Reading a Nanobody Interface, One Mutation at a Time

Our target today is a DUF3848 domain-containing protein from Lachnospiraceae, and the chain shown may be one domain of it.

Target sequence: MEEKNPMEEKIKELYESISFLGFNATYSRNNTYVENCRELVPKIQEFAQWFLTNITGLEEGIYQNLADILRDCETALREHDNVLMMDALEQGIAGYLEMFLSEEYFREKEKVYVGKAKEQES

The site we care about is largely helical. It offers greasy side chains such as Ile62, Tyr96, Met99 and Phe106, small glycines at 61 and 95, and acidic residues including Glu59, Glu98 and Glu103.

The binder is a nanobody, a single antibody domain that reaches its target mainly through three loops, CDR1 to CDR3. Residues are numbered straight along each chain.

Starting binder sequence: DVQLVESGGGLVQAGGSLRVSCAASGRTDSILIMGWFRQAPGKEREFVAAIVSLGDRTYYADSVKGRFTISRDSAKNTVYLQMNSLKPEDTAVYYCAADTRILPRSAIIGTKYDYWGQGTQVTVSS

In silico complex, binder last:
């Protein structure tokens, strides 16, 4: 994959936003997860539309799984279901976003977390 | 509705190689990830390697990187684990696992896969 993905910056931002929501939910016993993710909904829809339009020729299950995740997101918004939304984003959408993130990205994220943990423990 | 059958386990000398296979049957068109785990006596089941349908992206435990290679034949719904430079500590029952979801990295290395095989014994003698 040598060509730059036109969605690359947006994908990274969305992934980091979902990670941040997961961190807050763990810390704060987040009964407001659905409220906190409302700003992400248009970004999730944009990513999904881009994926379905531009990423073709894959196994049918990949497209069906994304559709199921989006349906869960819609249900979670309608029913204010924090657990369902968290699962849909952190176990579902995150997996699709990771397809477009490089190993270098993950190595750089690991260095930042390890550095902060050592500073706090010392 | 997905069945996984491992094969190819056996006894091998340290430094040797072995290939294990996992054949999927049933509703195999739904499988989006397949992986290998192993369990040595008295230890917890641990992640070894996984391959995701999209682009055949692969993941490996640090302990096997450079020695083991996961691959698949999507036309035959079979995943392979080529194990080279085997060590006595690689001795374990090797389990095939599969899931019908695209999983993030944190879930790929965990044991929450929906489908599992019965295991195949790999024994590495010194």
């Amino acid at each position: 994959m040598e060509e730059k993905n036109p969605m690359e910056e947006k994908i990274k931002e969305l992934y980091e936003s979902i990670s941040f929501l997961g961190f807050n939910a763990t810390y704060s016993r987040n009964n407001t997860y659905v409220e906190n993710c409302r700003e992400l909904v248009p970004k999730i829809q944009e990513f999904a539309q881009w994926f379905l339009t531009n990423i073709t020729g894959l196994e049918e299950g990949i497209y069906q799984n994304l559709a199921d995740i989006l349906r869960d997101c819609e249900t979670a918004l309608r029913e204010h279901d924090n657990v369902l939304m968290m699962d849909a984003l952190e176990q579902g959408i995150a997996g699709y976003l990771e397809m477009f993130l490089s190993e270098e990205y993950f190595r750089e994220k690991e260095k930042v977390y390890v550095g902060k943990a050592k500073e706090q423990e010392s | 509705d997905v069945q996984l059958v491992e094969s190819g386990g056996g006894l091998v000398q340290a430094g040797g190689s072995l290939r294990v296979s996992c054949a999927a049957s049933g509703r195999t068109d739904s499988i989006l990830i397949m992986g290998w785990f192993r369990q040595a006596p008295g230890k917890e089941r641990e992640f070894v390697a996984a391959i995701v349908s999209l682009g055949d992206r692969t993941y490996y435990a640090d302990s096997v990187k450079g020695r083991f290679t996961i691959s698949r034949d999507s036309a035959k719904n079979t995943v392979y684990l080529q194990m080279n430079s085997l060590k006595p500590e690689d001795t374990a029952v090797y389990y095939c696992a599969a899931d019908t979801r695209i999983l993030p990295r944190s879930a790929i290395i965990g044991t929450k896969y929906d489908y599992w095989g019965q295991g195949t014994q790999v024994t590495v003698s010194s």

In the starting model, the binder's Leu32 in CDR1 and Leu54 in CDR2 supply greasy contacts, Arg57 in CDR2 hydrogen-bonds to the target's backbone, and residues 102 to 105 of CDR3 lie along the helices. A word of caution: every structure and every outcome here is computed, and nothing has been measured at the bench.

1. Trial 1 combines p.Leu54Phe in CDR2 with p.Pro104Lys and p.Ala107Pro in CDR3. Leu54 rests on the target's Leu58 and Met99, Pro104 sits against Gln91, Ala94 and Gly95, and Ala107 only grazes Gln91. The grip of this triple variant on the target is predicted to loosen badly, so the starting design remains the current lead. The model finds no trustworthy placement for the new side chains. One possible reason is that proline at 107 restricts the loop's backbone, but the trial cannot separate the three.

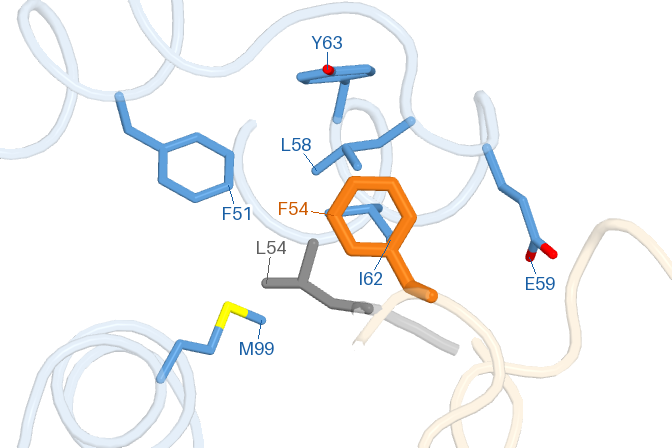
Close-up of p.Leu54Phe laid onto the earlier design's pose, with the old side chain in gray, the new one in orange and target residues Phe51, Leu58, Glu59, Ile62, Tyr63 and Met99 in blue. In every panel, a dashed line is a polar contact in that particular model; a bond that most other predictions lack is treated as absent in the text.

2. Trial 2 pairs p.Thr100His with p.Pro104Lys, both in CDR3. Thr100 has only a light touch on the target's Asn65, while Pro104 sits against Gln91, Ala94 and Gly95. What this pair does, basically, is leave predicted binding about as it was, and the current lead stays. His100 holds no steady contact. Lys104 keeps Gln91 and hydrogen-bonds to the backbone of Glu90, which may make up for the packing lost at Ala94 and Gly95.

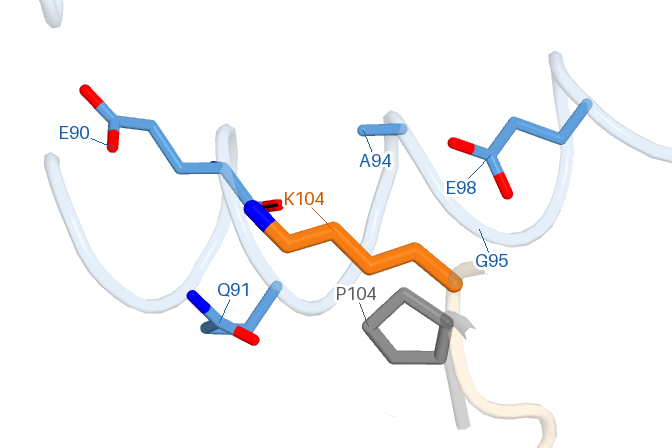
Close-up of p.Pro104Lys with target residues Glu90, Gln91, Ala94, Gly95 and Glu98.

3. Trial 3 stays in CDR3 with p.Ile102Phe and p.Leu103Ile. Ile102 packs against the target's Gly95, Tyr96 and Met99, and its backbone hydrogen-bonds to Asn65. Leu103 brushes Gly95. The pair was evaluated for its effect on binding to the target, and the predicted call is strongly unfavorable. The lead is unchanged. Neither new side chain is placed reliably. Perhaps the bulkier phenylalanine ring does not fit where isoleucine sat in this pose.

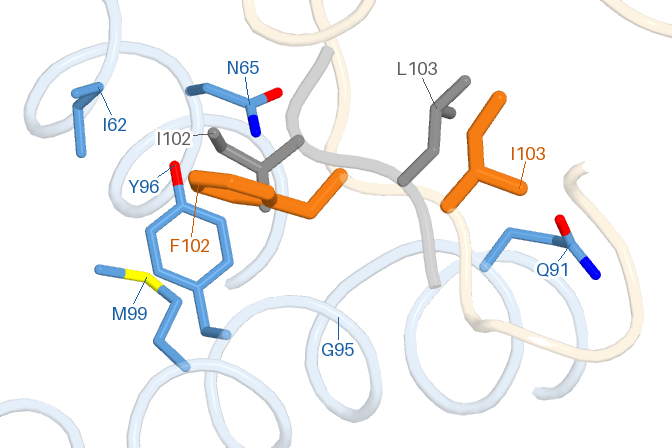
Close-up of p.Ile102Phe and p.Leu103Ile with target residues Ile62, Asn65, Gln91, Gly95, Tyr96 and Met99.

4. Trial 4 brings p.Asp29Asn and p.Leu32Val in CDR1 together with p.Arg57Ala in CDR2. Asp29 just reaches the target's Gly61. Leu32 packs on Gly61, Ile62 and Asn65. Arg57 packs on Met99 and hydrogen-bonds to the backbone of Glu98 and Met99. The three together: a much worse binder, by prediction, and the lead stands. No dependable contacts can be read for the variant. Alanine cannot make arginine's side-chain hydrogen bonds, which may be part of the cost, though the mutations are not tested apart here.

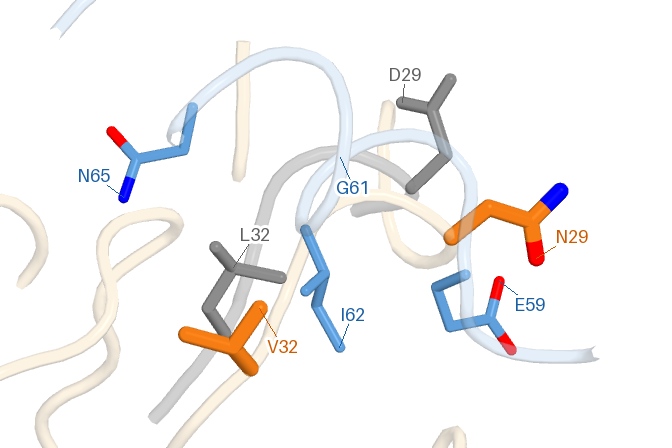
Close-up of p.Leu32Val and p.Asp29Asn with target residues Glu59, Gly61, Ile62 and Asn65.

5. Trial 5 makes two changes in CDR3, p.Arg101Asp and p.Arg105Leu. Arg101 lightly touches the target's Asn65. Arg105 packs on Glu98 and Phe106, forms a salt bridge with Glu103, and hydrogen-bonds to Glu98 through its backbone. Applied to the running best, the pair strongly disfavors binding in the prediction, and the lead holds. Again the model offers no reliable placement. Putting a negative charge into a loop that faces acidic residues may hurt, but the two effects remain tangled.

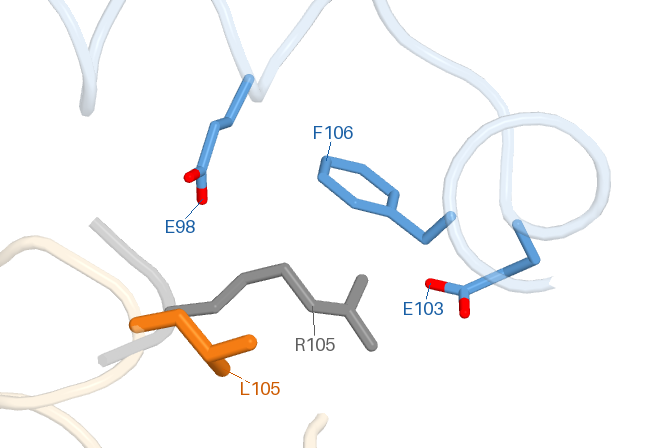
Close-up of p.Arg105Leu laid onto the earlier design's pose, with target residues Glu98, Glu103 and Phe106.

6. Trial 6 is a single mutation in CDR1, p.Ile31Thr. Ile31 sits at the margin, with only a faint contact to the target's Glu59. The grip of the p.Ile31Thr variant on the target is predicted to neither tighten nor loosen appreciably, so the lead stays. Thr31 has the same faint contact. With so little touching the target, swapping a greasy side chain for a polar one probably has little to disturb.

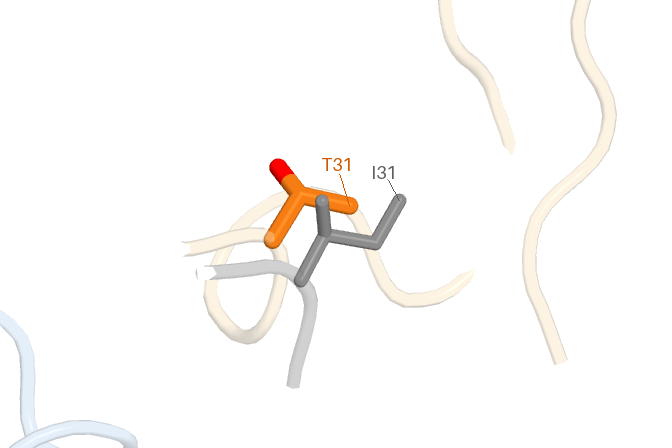
Close-up of p.Ile31Thr, with no target residue close enough to be drawn.

7. Trial 7 returns to CDR3 with p.Ile102Met and p.Arg105His. Ile102 packs on the target's Gly95, Tyr96 and Met99, with a backbone hydrogen bond to Asn65. Arg105 has its contacts with Glu98 and Phe106 and its salt bridge with Glu103. What this pair does, basically, is boost predicted binding, and the double variant becomes the current lead. Met102 keeps Tyr96, Met99 and the bond to Asn65. His105 keeps the backbone bond to Glu98 and the packing on Phe106, but gives up the salt bridge. Elsewhere, the binder's Lys65 now sits near the target's Arg107, a like-charge pairing. These contacts do not explain the gain.

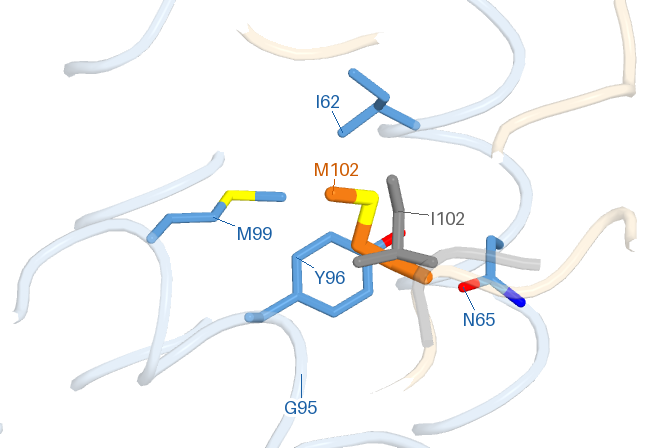
Close-up of p.Ile102Met with target residues Ile62, Asn65, Gly95, Tyr96 and Met99.

8. Trial 8 spreads across all three loops: p.Ile31Val, p.Leu54Arg and p.Leu103Phe. Ile31 grazes the target's Glu59, Leu54 packs on Leu58 and Met99, and Leu103 lightly meets Gln91 and Gly95. The triple was evaluated for its effect on binding to the target, and the predicted call is strongly unfavorable. The lead is kept. None of the new side chains is placed with confidence. A charged arginine in the greasy spot beside Leu58 and Met99 is a plausible culprit, though not an isolated one.

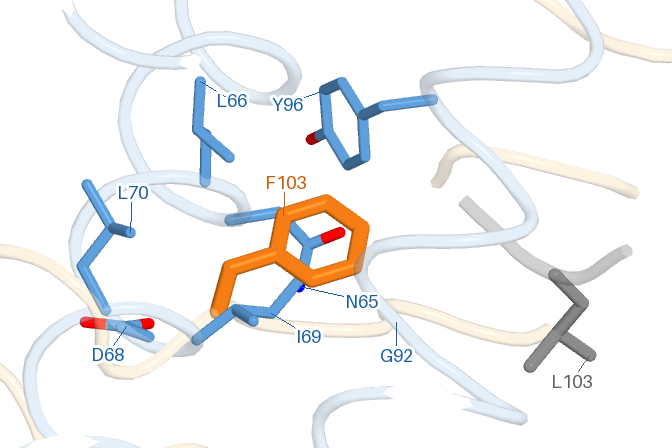
Close-up of p.Leu103Phe laid onto the earlier design's pose, with target residues Asn65, Leu66, Asp68, Ile69, Leu70, Gly92 and Tyr96.

9. Trial 9 changes three CDR3 neighbors: p.Met102Leu, p.Pro104Gly and p.His105Arg. Met102 packs on the target's Tyr96 and Met99, Pro104 on Gln91, Ala94 and Gly95, and His105 on Phe106. Residues 102 and 105 also hold backbone hydrogen bonds to Asn65 and Glu98. The three together: a much worse binder, by prediction, and the lead survives. Their contacts cannot be read reliably. Glycine strips away the side chain at 104 and loosens the loop, which may contribute.

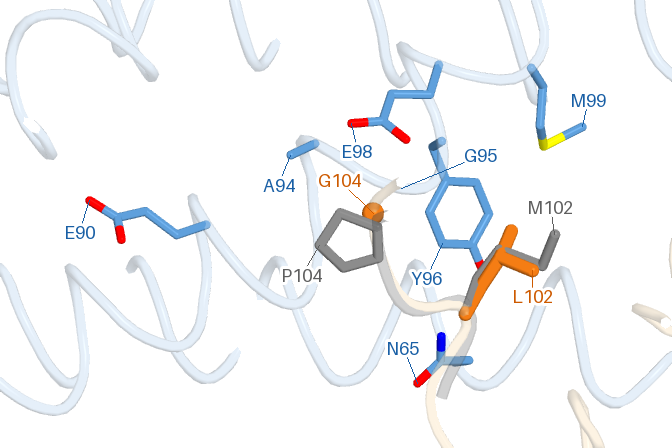
Close-up of p.Met102Leu and p.Pro104Gly with target residues Asn65, Glu90, Ala94, Gly95, Tyr96, Glu98 and Met99.

10. Trial 10 joins p.Arg57Lys in CDR2 to p.His105Asn in CDR3. In the current lead, Arg57 lies lightly against the target's Glu98, Met99 and Leu101. His105 packs on Phe106 and bonds to Glu98 through its backbone. Applied to the running best, the pair strongly disfavors binding in the prediction, and the lead does not move. The binder shifts on the target, and neither new residue keeps a steady contact. Asparagine lacks histidine's aromatic ring, which may weaken the hold on Phe106, but lysine changes at the same time.

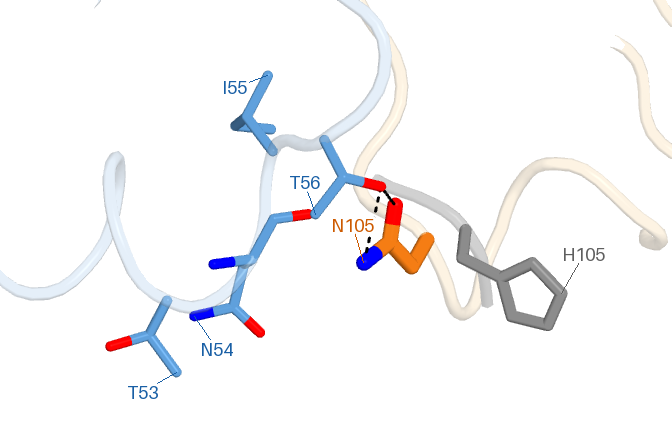
Close-up of p.His105Asn, the old binder laid onto the new pose, with target residues Thr53, Asn54, Ile55 and Thr56.

11. Trial 11 tests p.Leu32Lys in CDR1 alongside p.Leu103Val in CDR3. Leu32 packs on the target's Gly61, Ile62 and Asn65, and Leu103 brushes Gln91 and Gly95. The grip of this double variant on the target is predicted to loosen badly, so the lead remains. No trustworthy new contacts emerge. Lysine puts a charge where leucine had greasy packing, a likely but unseparated source of trouble.

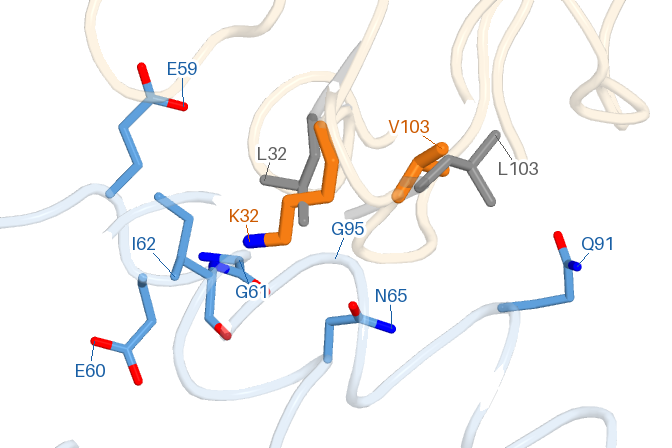
Close-up of p.Leu32Lys and p.Leu103Val laid onto the earlier design's pose, with target residues Glu59, Glu60, Gly61, Ile62, Asn65, Gln91 and Gly95.

12. Trial 12 takes p.Leu54Phe on its own. Leu54, in CDR2, packs on the target's Leu58 and Met99. What p.Leu54Phe does, basically, is boost predicted binding, and it joins the current lead. Phe54 covers the same two residues. Its larger aromatic surface may simply fill that greasy patch better.

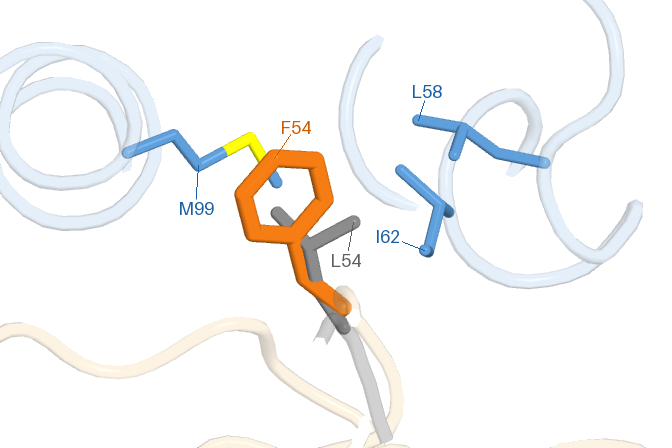
Close-up of p.Leu54Phe with target residues Leu58, Ile62 and Met99.

13. Trial 13 rewrites three neighbors in CDR3: p.Met102Phe, p.Leu103Ile and p.Pro104Ser. Met102 packs on the target's Tyr96 and Met99 and bonds to Asn65 through its backbone. Leu103 touches Gln91 and Gly95 lightly, and Pro104 packs on Gln91, Ala94 and Gly95. The triple was evaluated for its effect on binding to the target, and the predicted call is favorable. It becomes the current lead. The binder shifts: Phe102 now meets Asp87, Gln91 and Gly92, Ile103 packs on Ile62, Gly95, Tyr96 and Met99, and Ser104 packs on and hydrogen-bonds to Gln91. Phe54 also gains Phe51 and Ile62. In exchange, Leu32 leaves Gly61 and Ile62, Ser53 loses its hydrogen bond to Glu59, and the binder's Asp56 comes near Glu59, like charge to like. The broader greasy contact probably outweighs those losses, but no single mutation earns the credit.

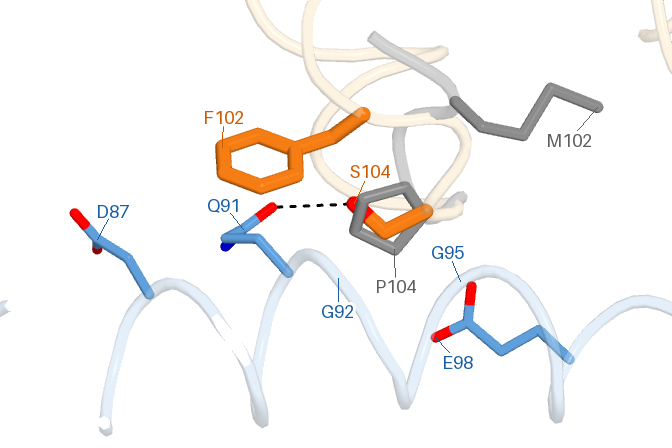
Close-up of p.Met102Phe and p.Pro104Ser, the old binder laid onto the new pose, with target residues Asp87, Gln91, Gly92, Gly95 and Glu98.

14. Trial 14 isolates p.Arg57Leu in CDR2. Arg57 packs on the target's Met99 and hydrogen-bonds to its backbone. p.Arg57Leu: a much worse binder, by prediction, and the lead stays. The model gives Leu57 no reliable placement. Leucine is greasy enough to pack, but it cannot supply the side-chain hydrogen bond, and that is the likely loss.

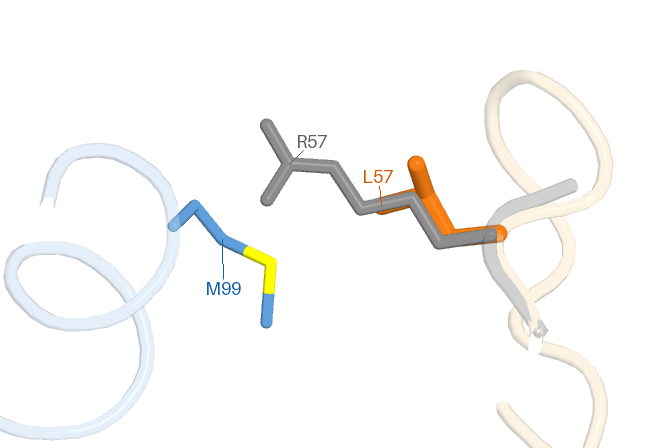
Close-up of p.Arg57Leu laid onto the earlier design's pose, with target residue Met99.

15. Trial 15 makes one change in CDR1, p.Asp29Thr. In the current lead, Asp29 has no steady contact with the target. Applied to the running best, p.Asp29Thr is predicted to be roughly binding-neutral, and the lead is retained. Thr29 makes no steady contact either, so there is probably little at this position to win or lose.

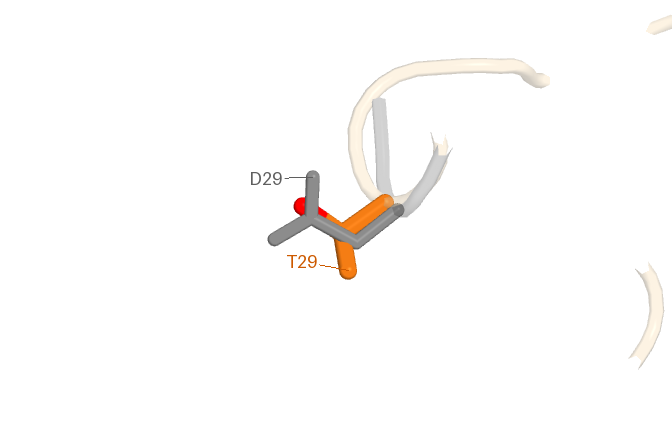
Close-up of p.Asp29Thr, with no target residue close enough to be drawn.

The overall best is therefore the lead set in trial 13. It carries Phe54, Phe102, Ile103, Ser104 and His105, and is predicted to bind far better than the starting design.

Final binder sequence: DVQLVESGGGLVQAGGSLRVSCAASGRTDSILIMGWFRQAPGKEREFVAAIVSFGDRTYYADSVKGRFTISRDSAKNTVYLQMNSLKPEDTAVYYCAADTRFISHSAIIGTKYDYWGQGTQVTVSS

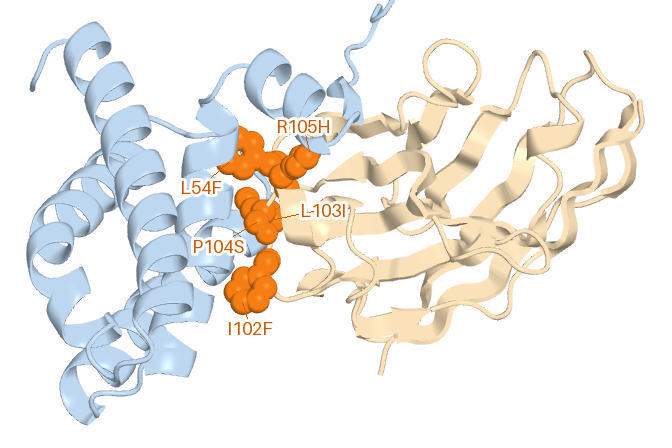
The whole final complex, with the target in pale blue, the binder in pale orange and the side chains that differ from the start as orange spheres.

So what does this target want from a binder? The predictions favor an aromatic residue at 54, set among the target's Phe51, Leu58, Ile62, Met99 and Phe100. They favor arginine at 57: leucine alone fails there, and alanine and lysine fail in company.

In CDR3, they favor Phe102, Ile103 and Ser104 as a set. Phe102 and Ile103 failed together in the starting design, so their value seems to depend on their surroundings. Position 104 also tolerates lysine, while glycine appears only in a failed combination. His105 suits its place by Phe106 and Glu110, although its own share of the gain is unproven.

Around the loops, the binder's Thr58, Tyr60 and Asp62 pair backbone to backbone with the target's Gly115, Tyr113 and Lys111. Phe47, Tyr59 and Ile109 add greasy contacts around Val112 and Val114, and Arg72 forms a salt bridge with Glu59. These are worth preserving.

What to avoid? Be wary of charge at 32 or 54, where greasy contacts dominate, though both warnings come from combined mutations. Watch like charges too: Asp56 still sits near Glu59, and Lys65 near Arg107. Positions 29 and 31 look forgiving to threonine, so the predictions favor spending effort elsewhere.